Side-chain replacements in a nanobody designed against an FMN reductase

The target was the NADPH-dependent FMN reductase from Tessaracoccus.

Target sequence: MALKLIVTSTRDSRVGDAIAQRIAPAIAEGAGREVEVLDLVDVNLPLSLEPQMPSLGNYQHATTKAWAETVASADGFVFLTPEYNGFFTAAAKNAVDTVYAEWGGKPAAIVGYGFAGANRAVPMLAQLLTNVNLEVAESSVQMPFGEALGEEGLDIDALVAPHIDALRALGAQLA

Starting nanobody, numbered sequentially along the chain: EVQLVESGGGVVQPGGSLRLSCVASRINFIELVVAWYRQTPGNQRDWLATIGNEDFIRYADSVKGRFTVSRDNAKNTVYLQMNSLRPEDTALYYCRDQIGKYWGQGTLVTVSS

Folding the sequences together gives this model.
Amino acid sequence: MALKLIVTSTRDSRVGDAIAQRIAPAIAEGAGREVEVLDLVDVNLPLSLEPQMPSLGNYQHATTKAWAETVASADGFVFLTPEYNGFFTAAAKNAVDTVYAEWGGKPAAIVGYGFAGANRAVPMLAQLLTNVNLEVAESSVQMPFGEALGEEGLDIDALVAPHIDALRALGAQLA
Amino acid sequence: EVQLVESGGGVVQPGGSLRLSCVASRINFIELVVAWYRQTPGNQRDWLATIGNEDFIRYADSVKGRFTVSRDNAKNTVYLQMNSLRPEDTALYYCRDQIGKYWGQGTLVTVSS
Repeated sequence: MALKLIVTSTRDSRVGDAIAQRIAPAIAEGAGREVEVLDLVDVNLPLSLEPQMPSLGNYQHATTKAWAETVASADGFVFLTPEYNGFFTAAAKNAVDTVYAEWGGKPAAIVGYGFAGANRAVPMLAQLLTNVNLEVAESSVQMPFGEALGEEGLDIDALVAPHIDALRALGAQLA
Repeated sequence: EVQLVESGGGVVQPGGSLRLSCVASRINFIELVVAWYRQTPGNQRDWLATIGNEDFIRYADSVKGRFTVSRDNAKNTVYLQMNSLRPEDTALYYCRDQIGKYWGQGTLVTVSS
């Protein structure tokens, strides 16, 4: 069965999709299984239209049901998040809020990136994931821009390279 | 999509000062990383300075001490303060989004007597 690497950034000038491509192999190697990249831009969830709380499991809309099936099919998750305004992304919040029971009992981990490696967003996202009964890994991987942000802009290879061993270890926690 | 518009270029005497502005739109300005470049005809664009958040500022050696980059988040604006200008600072000055790699249109600075 596969782990889902959820790309949570959706803004025009995002780099989360490129980062996901570079980190997924290390996570898969550590976990000993496939990692599927799941980009929330492609999932394109509306803000919830559901008339009832997701915890009741009474989903009415096709988009909610499709997301529920996608979440239910995963054995575990890695959430890839930037830090927007000191928090994780609105897209991540919406994705988690849209369904409930399908998360429970599964392992999850967080990879953060940004000027300080999303050091404020990561713990807040961990609390959200815990609130829906995900089993959040003890440690996350945080990738500060640092020297990867050079004269020609952000270098994704340079951003990820120092963290490869930590990404493998994160994958092993999800096995 | 990010839109960047430079302004503040003009003609100034050697030793003078100018402040260039780069106004950003259609993005959360706080997370925008802006760099300044300049270009003379027939040459590559030269990197001058980058500003990310308040704690990430870098300068090329050629302008360190003379140029200062700053930002005003309330105005969605990045500034390049250029002091002690020399004739060799004459160029077309651009700002650029260093994450999305989008360029502004440029503003001309001429340093001559």

All structures and binding outcomes described here were estimated by computation, and none has been measured.

The first variant put leucine in place of Asp97, in the binder's CDR3. When this replacement was modeled, the complex with the target was destabilized. Leucine removed a negative charge and added a branched hydrocarbon, an exchange that tends to pay only if the new side chain finds a nonpolar surface to cover. Neither the starting design nor the variant had a reliable pose on the target, so no contact could explain the loss. The starting design remained the incumbent, meaning the best design so far and the parent of the next variant.

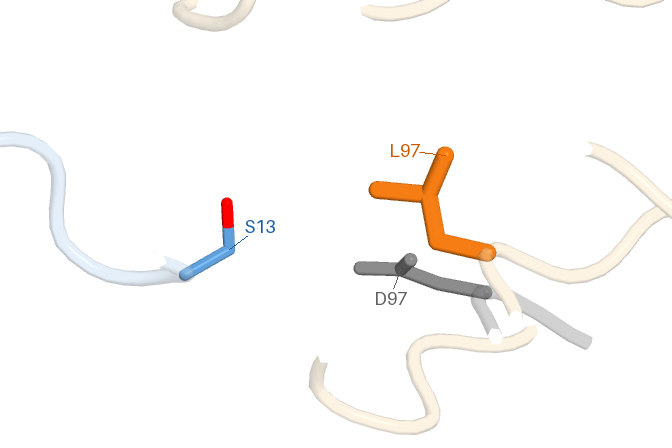
Leucine in place of the binder's Asp97, shown with the target's Ser13; in the close-ups the old side chain is gray, the new one orange and the target's residues blue. Here and below, any dashes link polar atoms that lie close in one sampled model; the description keeps to bonds found in a majority of the models.

The second variant had phenylalanine in place of Glu31 in CDR1 and asparagine in place of Phe56 in CDR2. Predicted binding was tentatively reduced. One loop gained an aromatic ring at the expense of a charge, while the other traded a ring for a small amide. The binder's placement stayed uncertain, and the cost could not be assigned to either replacement. Both were dropped.

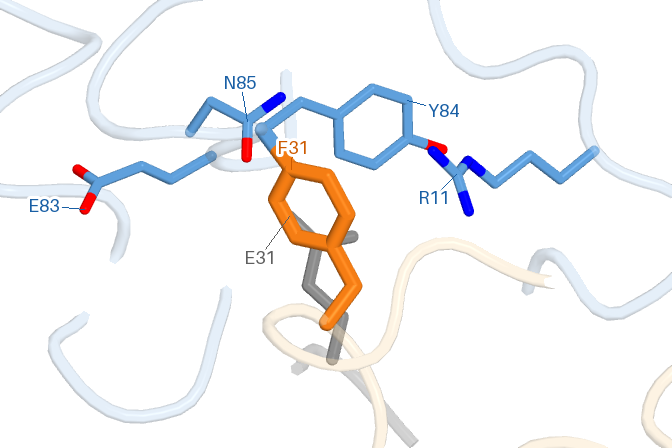
Phenylalanine in place of the binder's Glu31, shown with the target's Arg11, Glu83, Tyr84 and Asn85.

With valine in place of Gln98 in CDR3, the next variant was predicted to be a weaker binder than the incumbent. Glutamine has a flexible arm ending in an amide that can donate and accept hydrogen bonds, whereas valine is short and nonpolar. Losing that reach or polarity may have mattered, although there was no dependable pose in which to check. Gln98 stayed.

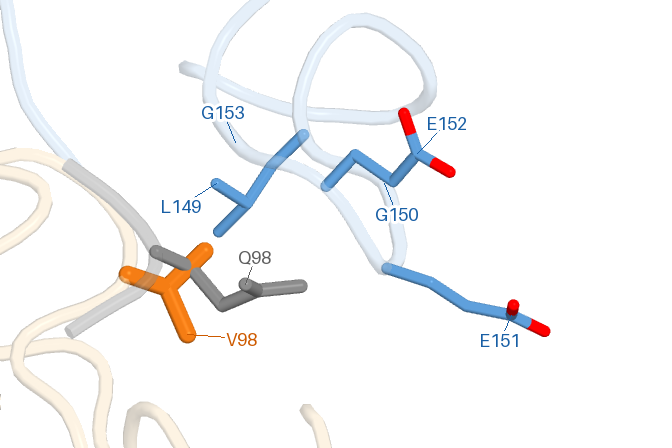
Valine in place of the binder's Gln98, shown with the target's stretch from Leu149 to Gly153.

When glutamate in place of Asp55 in CDR2 and histidine in place of Lys101 in CDR3 were modeled together, the complex was essentially unaffected. The first replacement lengthened an acidic side chain, and the second exchanged a long cation for a mostly neutral ring. A tie between two designs without a settled pose said little about what either position preferred, and the incumbent was kept.

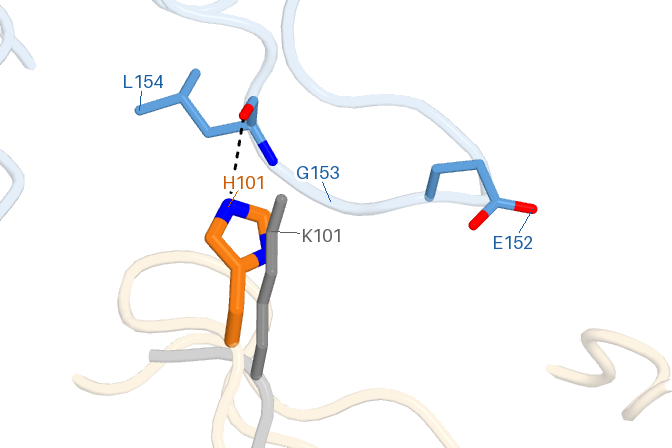
Histidine in place of the binder's Lys101, shown with the target's Glu152, Gly153 and Leu154.

Tyrosine in place of Arg96 was then paired with aspartate in place of Gly100, both in CDR3. Binding was tentatively predicted to fall. Together they made the loop more negative, and the aspartate also restricted a backbone that glycine had left flexible. Either effect could have hurt, but no trustworthy contacts were available to decide between them. The pair was discarded.

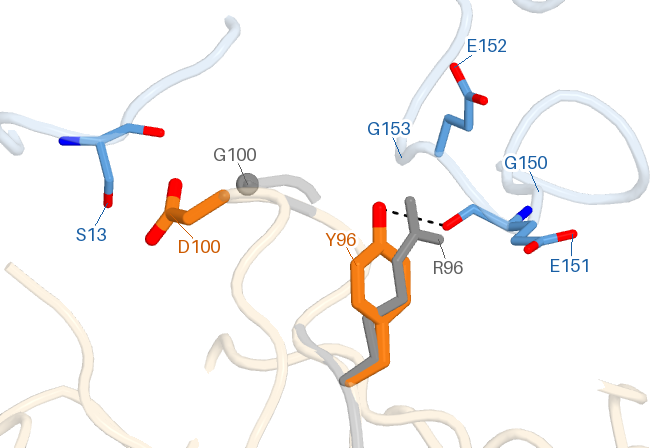
Tyrosine in place of Arg96 and aspartate in place of Gly100, with the old binder laid onto the new pose, shown with the target's Ser13 and Gly150 to Gly153.

The variant with serine in place of Arg58, in CDR2, was probably a weaker binder than the incumbent, according to the prediction. A long, positively charged side chain gave way to a small hydroxyl. With the pose still unresolved, no particular lost interaction could be blamed, and Arg58 was retained.

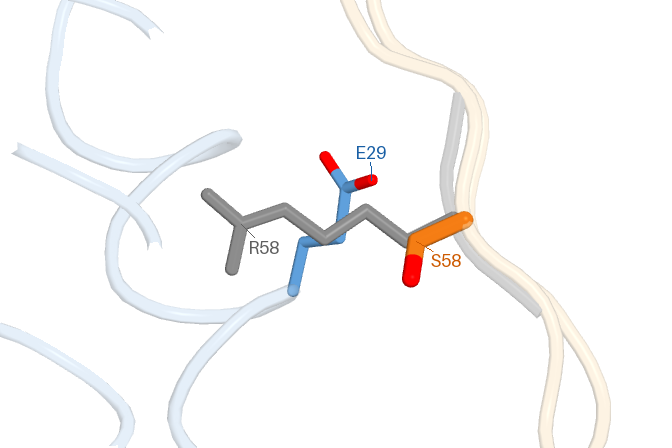
Serine in place of Arg58, with the old binder laid onto the new pose, shown with the target's Glu29.

Glycine in place of Glu31 in CDR1, together with arginine in place of Gly100 in CDR3, destabilized the modeled complex. This pair made the binder more positive, whereas the earlier pair at positions 96 and 100 had made it more negative. Both fared worse, which suggested that net charge alone was a poor guide. Again no reliable pose emerged, and the incumbent stood.

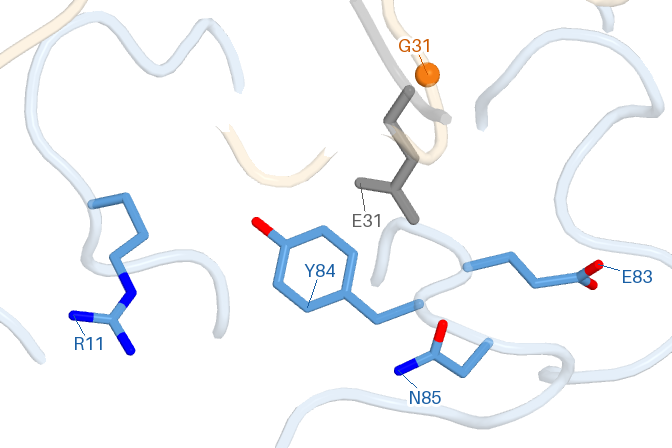
Glycine in place of the binder's Glu31, shown with the target's Arg11, Glu83, Tyr84 and Asn85.

Next came tyrosine in place of both Phe56 in CDR2 and Ile99 in CDR3. Predicted binding was reduced, tentatively. At position 56 this merely added a hydroxyl to an existing ring, while at position 99 it substituted a large, flat side chain for a compact, branched one. The two effects could not be separated, and the structures were too uncertain to supply a reason. Neither tyrosine was kept.

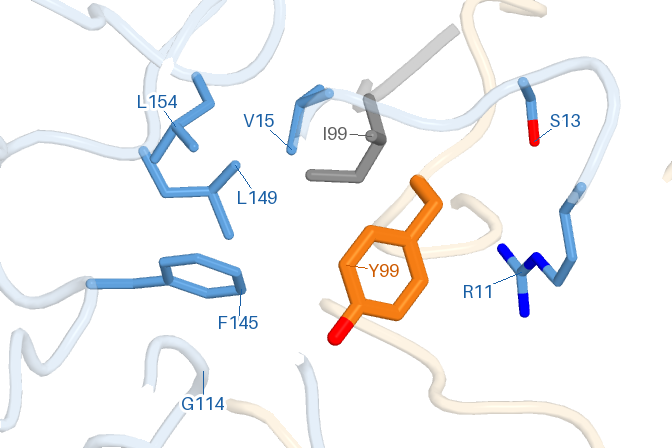
Tyrosine in place of the binder's Ile99, shown with target residues including Val15, Phe145, Leu149 and Leu154.

The following variant carried serine in place of Asn28 in CDR1 and tyrosine in place of Gly52 in CDR2. Against the incumbent, it was predicted to be the stronger binder. It also adopted a pose definite enough to interpret. The binder's Tyr52 lay against the target's Phe115, while Ser28 only grazed the target's Asn85. An aromatic ring can cover an exposed phenylalanine in a way that glycine cannot, so the tyrosine was a plausible source of the gain, though it was not tested alone. This variant became the incumbent.

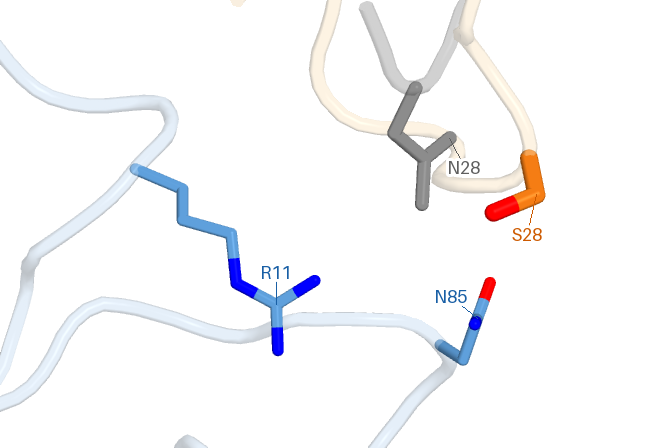
Serine in place of the binder's Asn28, shown with the target's Arg11 and Asn85.

Four replacements were then combined: leucine in place of Phe29 and threonine in place of Ile30 in CDR1, with phenylalanine in place of both Ile99 and Tyr102 in CDR3. The modeled complex was strongly destabilized, and the defined pose was lost. In the incumbent, the binder's Phe29 had rested on the target's Tyr84 and Asn85, and Ile99 had nestled against Val15, Phe145 and Leu154. Ile30 had only brushed Asn85, and Tyr102 had made no consistent contact. Removing the ring at 29 or crowding the nonpolar patch at 99 therefore seemed the likeliest causes. Both aromatic residues tried at 99 had now appeared in weaker variants, though never alone. All four replacements were dropped.

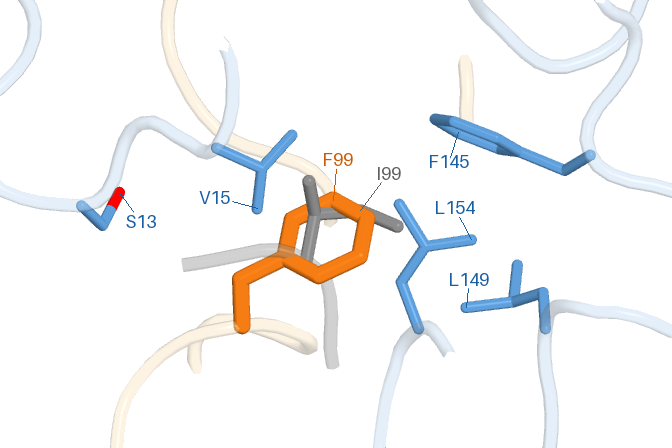
Phenylalanine in place of the binder's Ile99, shown with the target's Ser13, Val15, Phe145, Leu149 and Leu154.

Asparagine in place of Ser28, restoring the original CDR1 residue, was combined with threonine in place of Gly100 in CDR3. Predicted binding was tentatively improved. Where serine had scarcely reached the target's Asn85, the longer Asn28 hydrogen-bonded to it and also leaned on Arg11. Gly100 had lacked any steady contact, but Thr100 formed a hydrogen bond to the target's Ser13 and packed against Ser13 and Arg14. Threonine offers a hydroxyl and a methyl group on a short side chain, which appeared to suit this polar loop. Either replacement could have contributed, and both passed into the new incumbent.

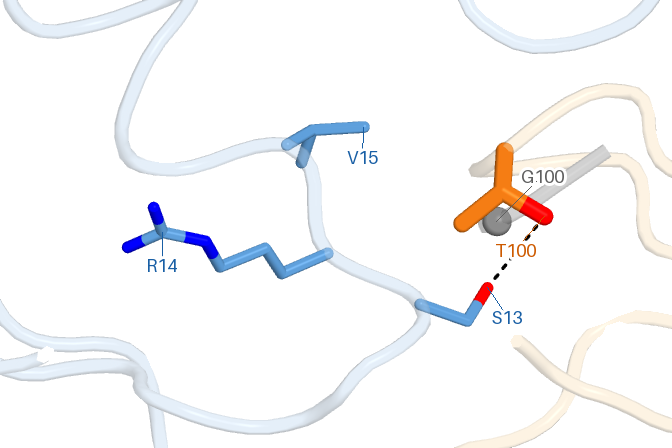
Threonine in place of the binder's Gly100, shown with the target's Ser13, Arg14 and Val15.

With threonine in place of Arg96 and arginine in place of Lys101, both in CDR3, the next variant was predicted to bind far more weakly than the incumbent. It no longer held a reliable pose. The binder's Arg96 had donated a hydrogen bond to the backbone of the target's Glu152, and Lys101 to the backbone of Leu154. Threonine was probably too short to span the same gap. Arginine preserved the charge of lysine, but its broad, flat tip has a different hydrogen-bonding geometry. The shares of the two replacements in the loss were unknown, and neither was kept.

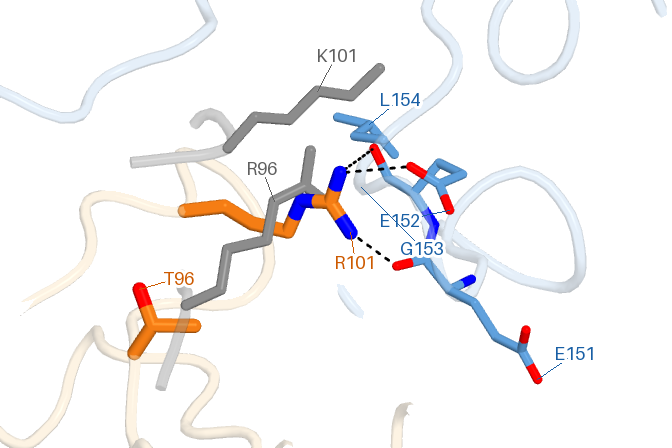
Arginine in place of the binder's Lys101 and threonine in place of its Arg96, shown with the target's Glu151, Glu152, Gly153 and Leu154.

When proline in place of Phe56 in CDR2 and isoleucine in place of Thr100 in CDR3 were modeled, the complex was greatly destabilized. Here too the pose became uncertain. The binder's Phe56 had covered the target's Phe115 and Leu149, a surface that proline would struggle to reach, and proline might also have distorted the loop. Isoleucine kept the branching of threonine but had no hydroxyl to offer the target's Ser13. Each replacement thus had a plausible cost, and the incumbent was unchanged.

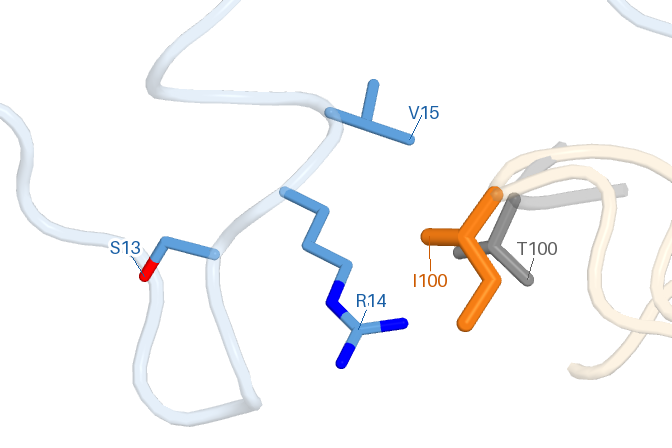
Isoleucine in place of the binder's Thr100, shown with the target's Ser13, Arg14 and Val15.

Tryptophan in place of Phe56 was then tested alone. Predicted binding improved, tentatively. Trp56 lay on the same target residues as before, Phe115 and Leu149, and its larger ring system presumably covered them more fully. Elsewhere, the binder's Glu1 lost a backbone hydrogen bond to the target's Asp12, Val2 came away from Ser13, and Thr100 from Arg14. The gain despite these losses suggested that those contacts were dispensable. Because this was a single replacement, the credit belonged to Trp56, which was carried forward.

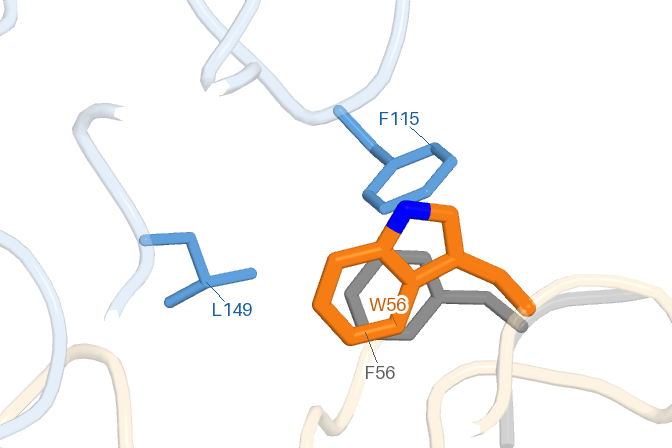
Tryptophan in place of the binder's Phe56, shown with the target's Phe115 and Leu149.

Another variant had tyrosine in place of Ile27, arginine in place of Ile30 and aspartate in place of Glu31 in CDR1, along with valine in place of Ile99 in CDR3. By the prediction, it was probably a stronger binder than the incumbent. Tyr27 lightly touched the target's Arg11 and Tyr84, where isoleucine had made no steady contact, and position 30 had no lasting contact before or after. Glu31 had only skimmed the target's Glu83, Tyr84 and Asn85, whereas the shorter Asp31 hydrogen-bonded to the backbone of Asn85. Val99 kept the packing on Val15 and Phe145 but gave up Leu154, and the neighboring Thr100 picked up its hydrogen bond to Ser13 again. Better-placed polar groups may have outweighed the smaller nonpolar contact, but no replacement was isolated. All four entered the incumbent.

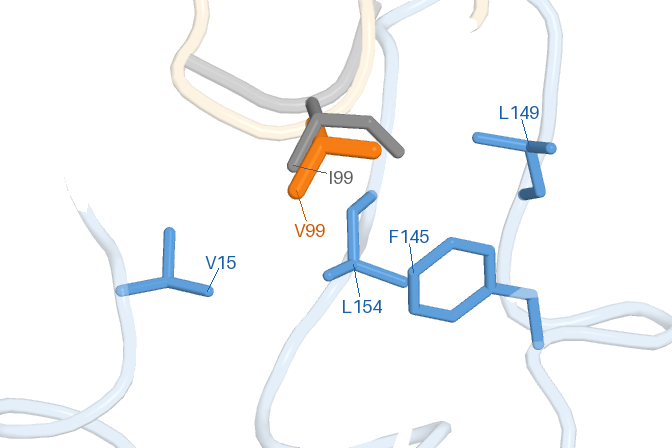
Valine in place of the binder's Ile99, shown with the target's Val15, Phe145, Leu149 and Leu154.

Glycine in place of Tyr52 in CDR2 and isoleucine in place of Val99 in CDR3 returned both positions to their starting residues. In the model, the complex was markedly destabilized. Gly52 made only glancing contact with the target's Phe115, which the tyrosine ring had covered. Ile99 reached Leu154 again in addition to Val15 and Phe145, and the binder's Asn28 gained packing on Tyr84, but the hydrogen bonds from Asp31 to Asn85 and from Thr100 to Ser13 disappeared. Since isoleucine had served in earlier incumbents, the missing ring was the likelier cause, although the paired change could not prove it. The incumbent was retained.

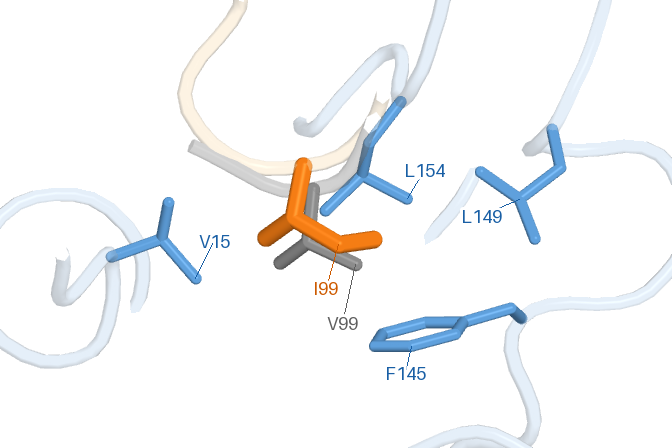
Isoleucine in place of the binder's Val99, shown with the target's Val15, Phe145, Leu149 and Leu154.

The best design overall therefore differed from the start by Tyr27, Arg30, Asp31, Tyr52, Trp56, Val99 and Thr100. It was predicted to bind far better than the starting nanobody, with moderate confidence in the modeled interface.

Final sequence: EVQLVESGGGVVQPGGSLRLSCVASRYNFRDLVVAWYRQTPGNQRDWLATIYNEDWIRYADSVKGRFTVSRDNAKNTVYLQMNSLRPEDTALYYCRDQVTKYWGQGTLVTVSS

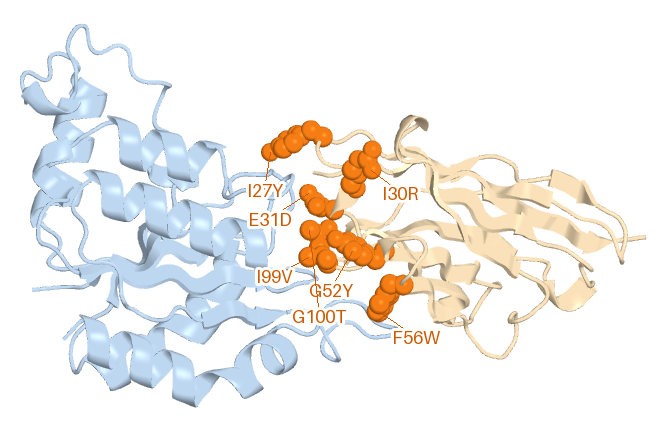
The whole final complex, with the target in pale blue, the binder in pale orange and the side chains that differ from the start as orange spheres.

Taken together, the predictions favored a binder that covered the nonpolar side chains in the target's loops and hydrogen-bonded to the backbone nearby. They favored large aromatic residues in CDR2, with Tyr52 on the target's Phe115 and Trp56 on Phe115 and Leu149, supported by the binder's Val33 on Leu149. The evidence was most direct for tryptophan at 56. Against the target's Val15 and Phe145, position 99 appeared to want a compact aliphatic residue such as valine or isoleucine.

The target's loop from Gly150 to Leu154 called for hydrogen-bond donors with sufficient reach. The binder's Arg96 bonded to the backbone of Glu152, Gln98 to that of Gly150 and Glu151, and Lys101 to that of Leu154. Gln98 also paired its own backbone with Leu154, while the framework residues Tyr37 and Trp47 engaged Glu151 by a hydrogen bond and by packing, respectively. Short polar side chains were favored at 100, where threonine met the target's Ser13, and at 31, where aspartate met the backbone of Asn85. The binder's Arg26 rested against the target's Arg11, a possible charge repulsion that was never tested.

The predictions argued against removing the rings at 29, 52 and 56, placing an aromatic residue at 99, shortening the donors at 96 and 98, or putting a charged or purely nonpolar side chain at 100. Most of these cautions came from combined replacements and were correspondingly less certain. Among single replacements, leucine in place of Asp97, valine in place of Gln98 and serine in place of Arg58 each lowered the predicted binding of the starting design.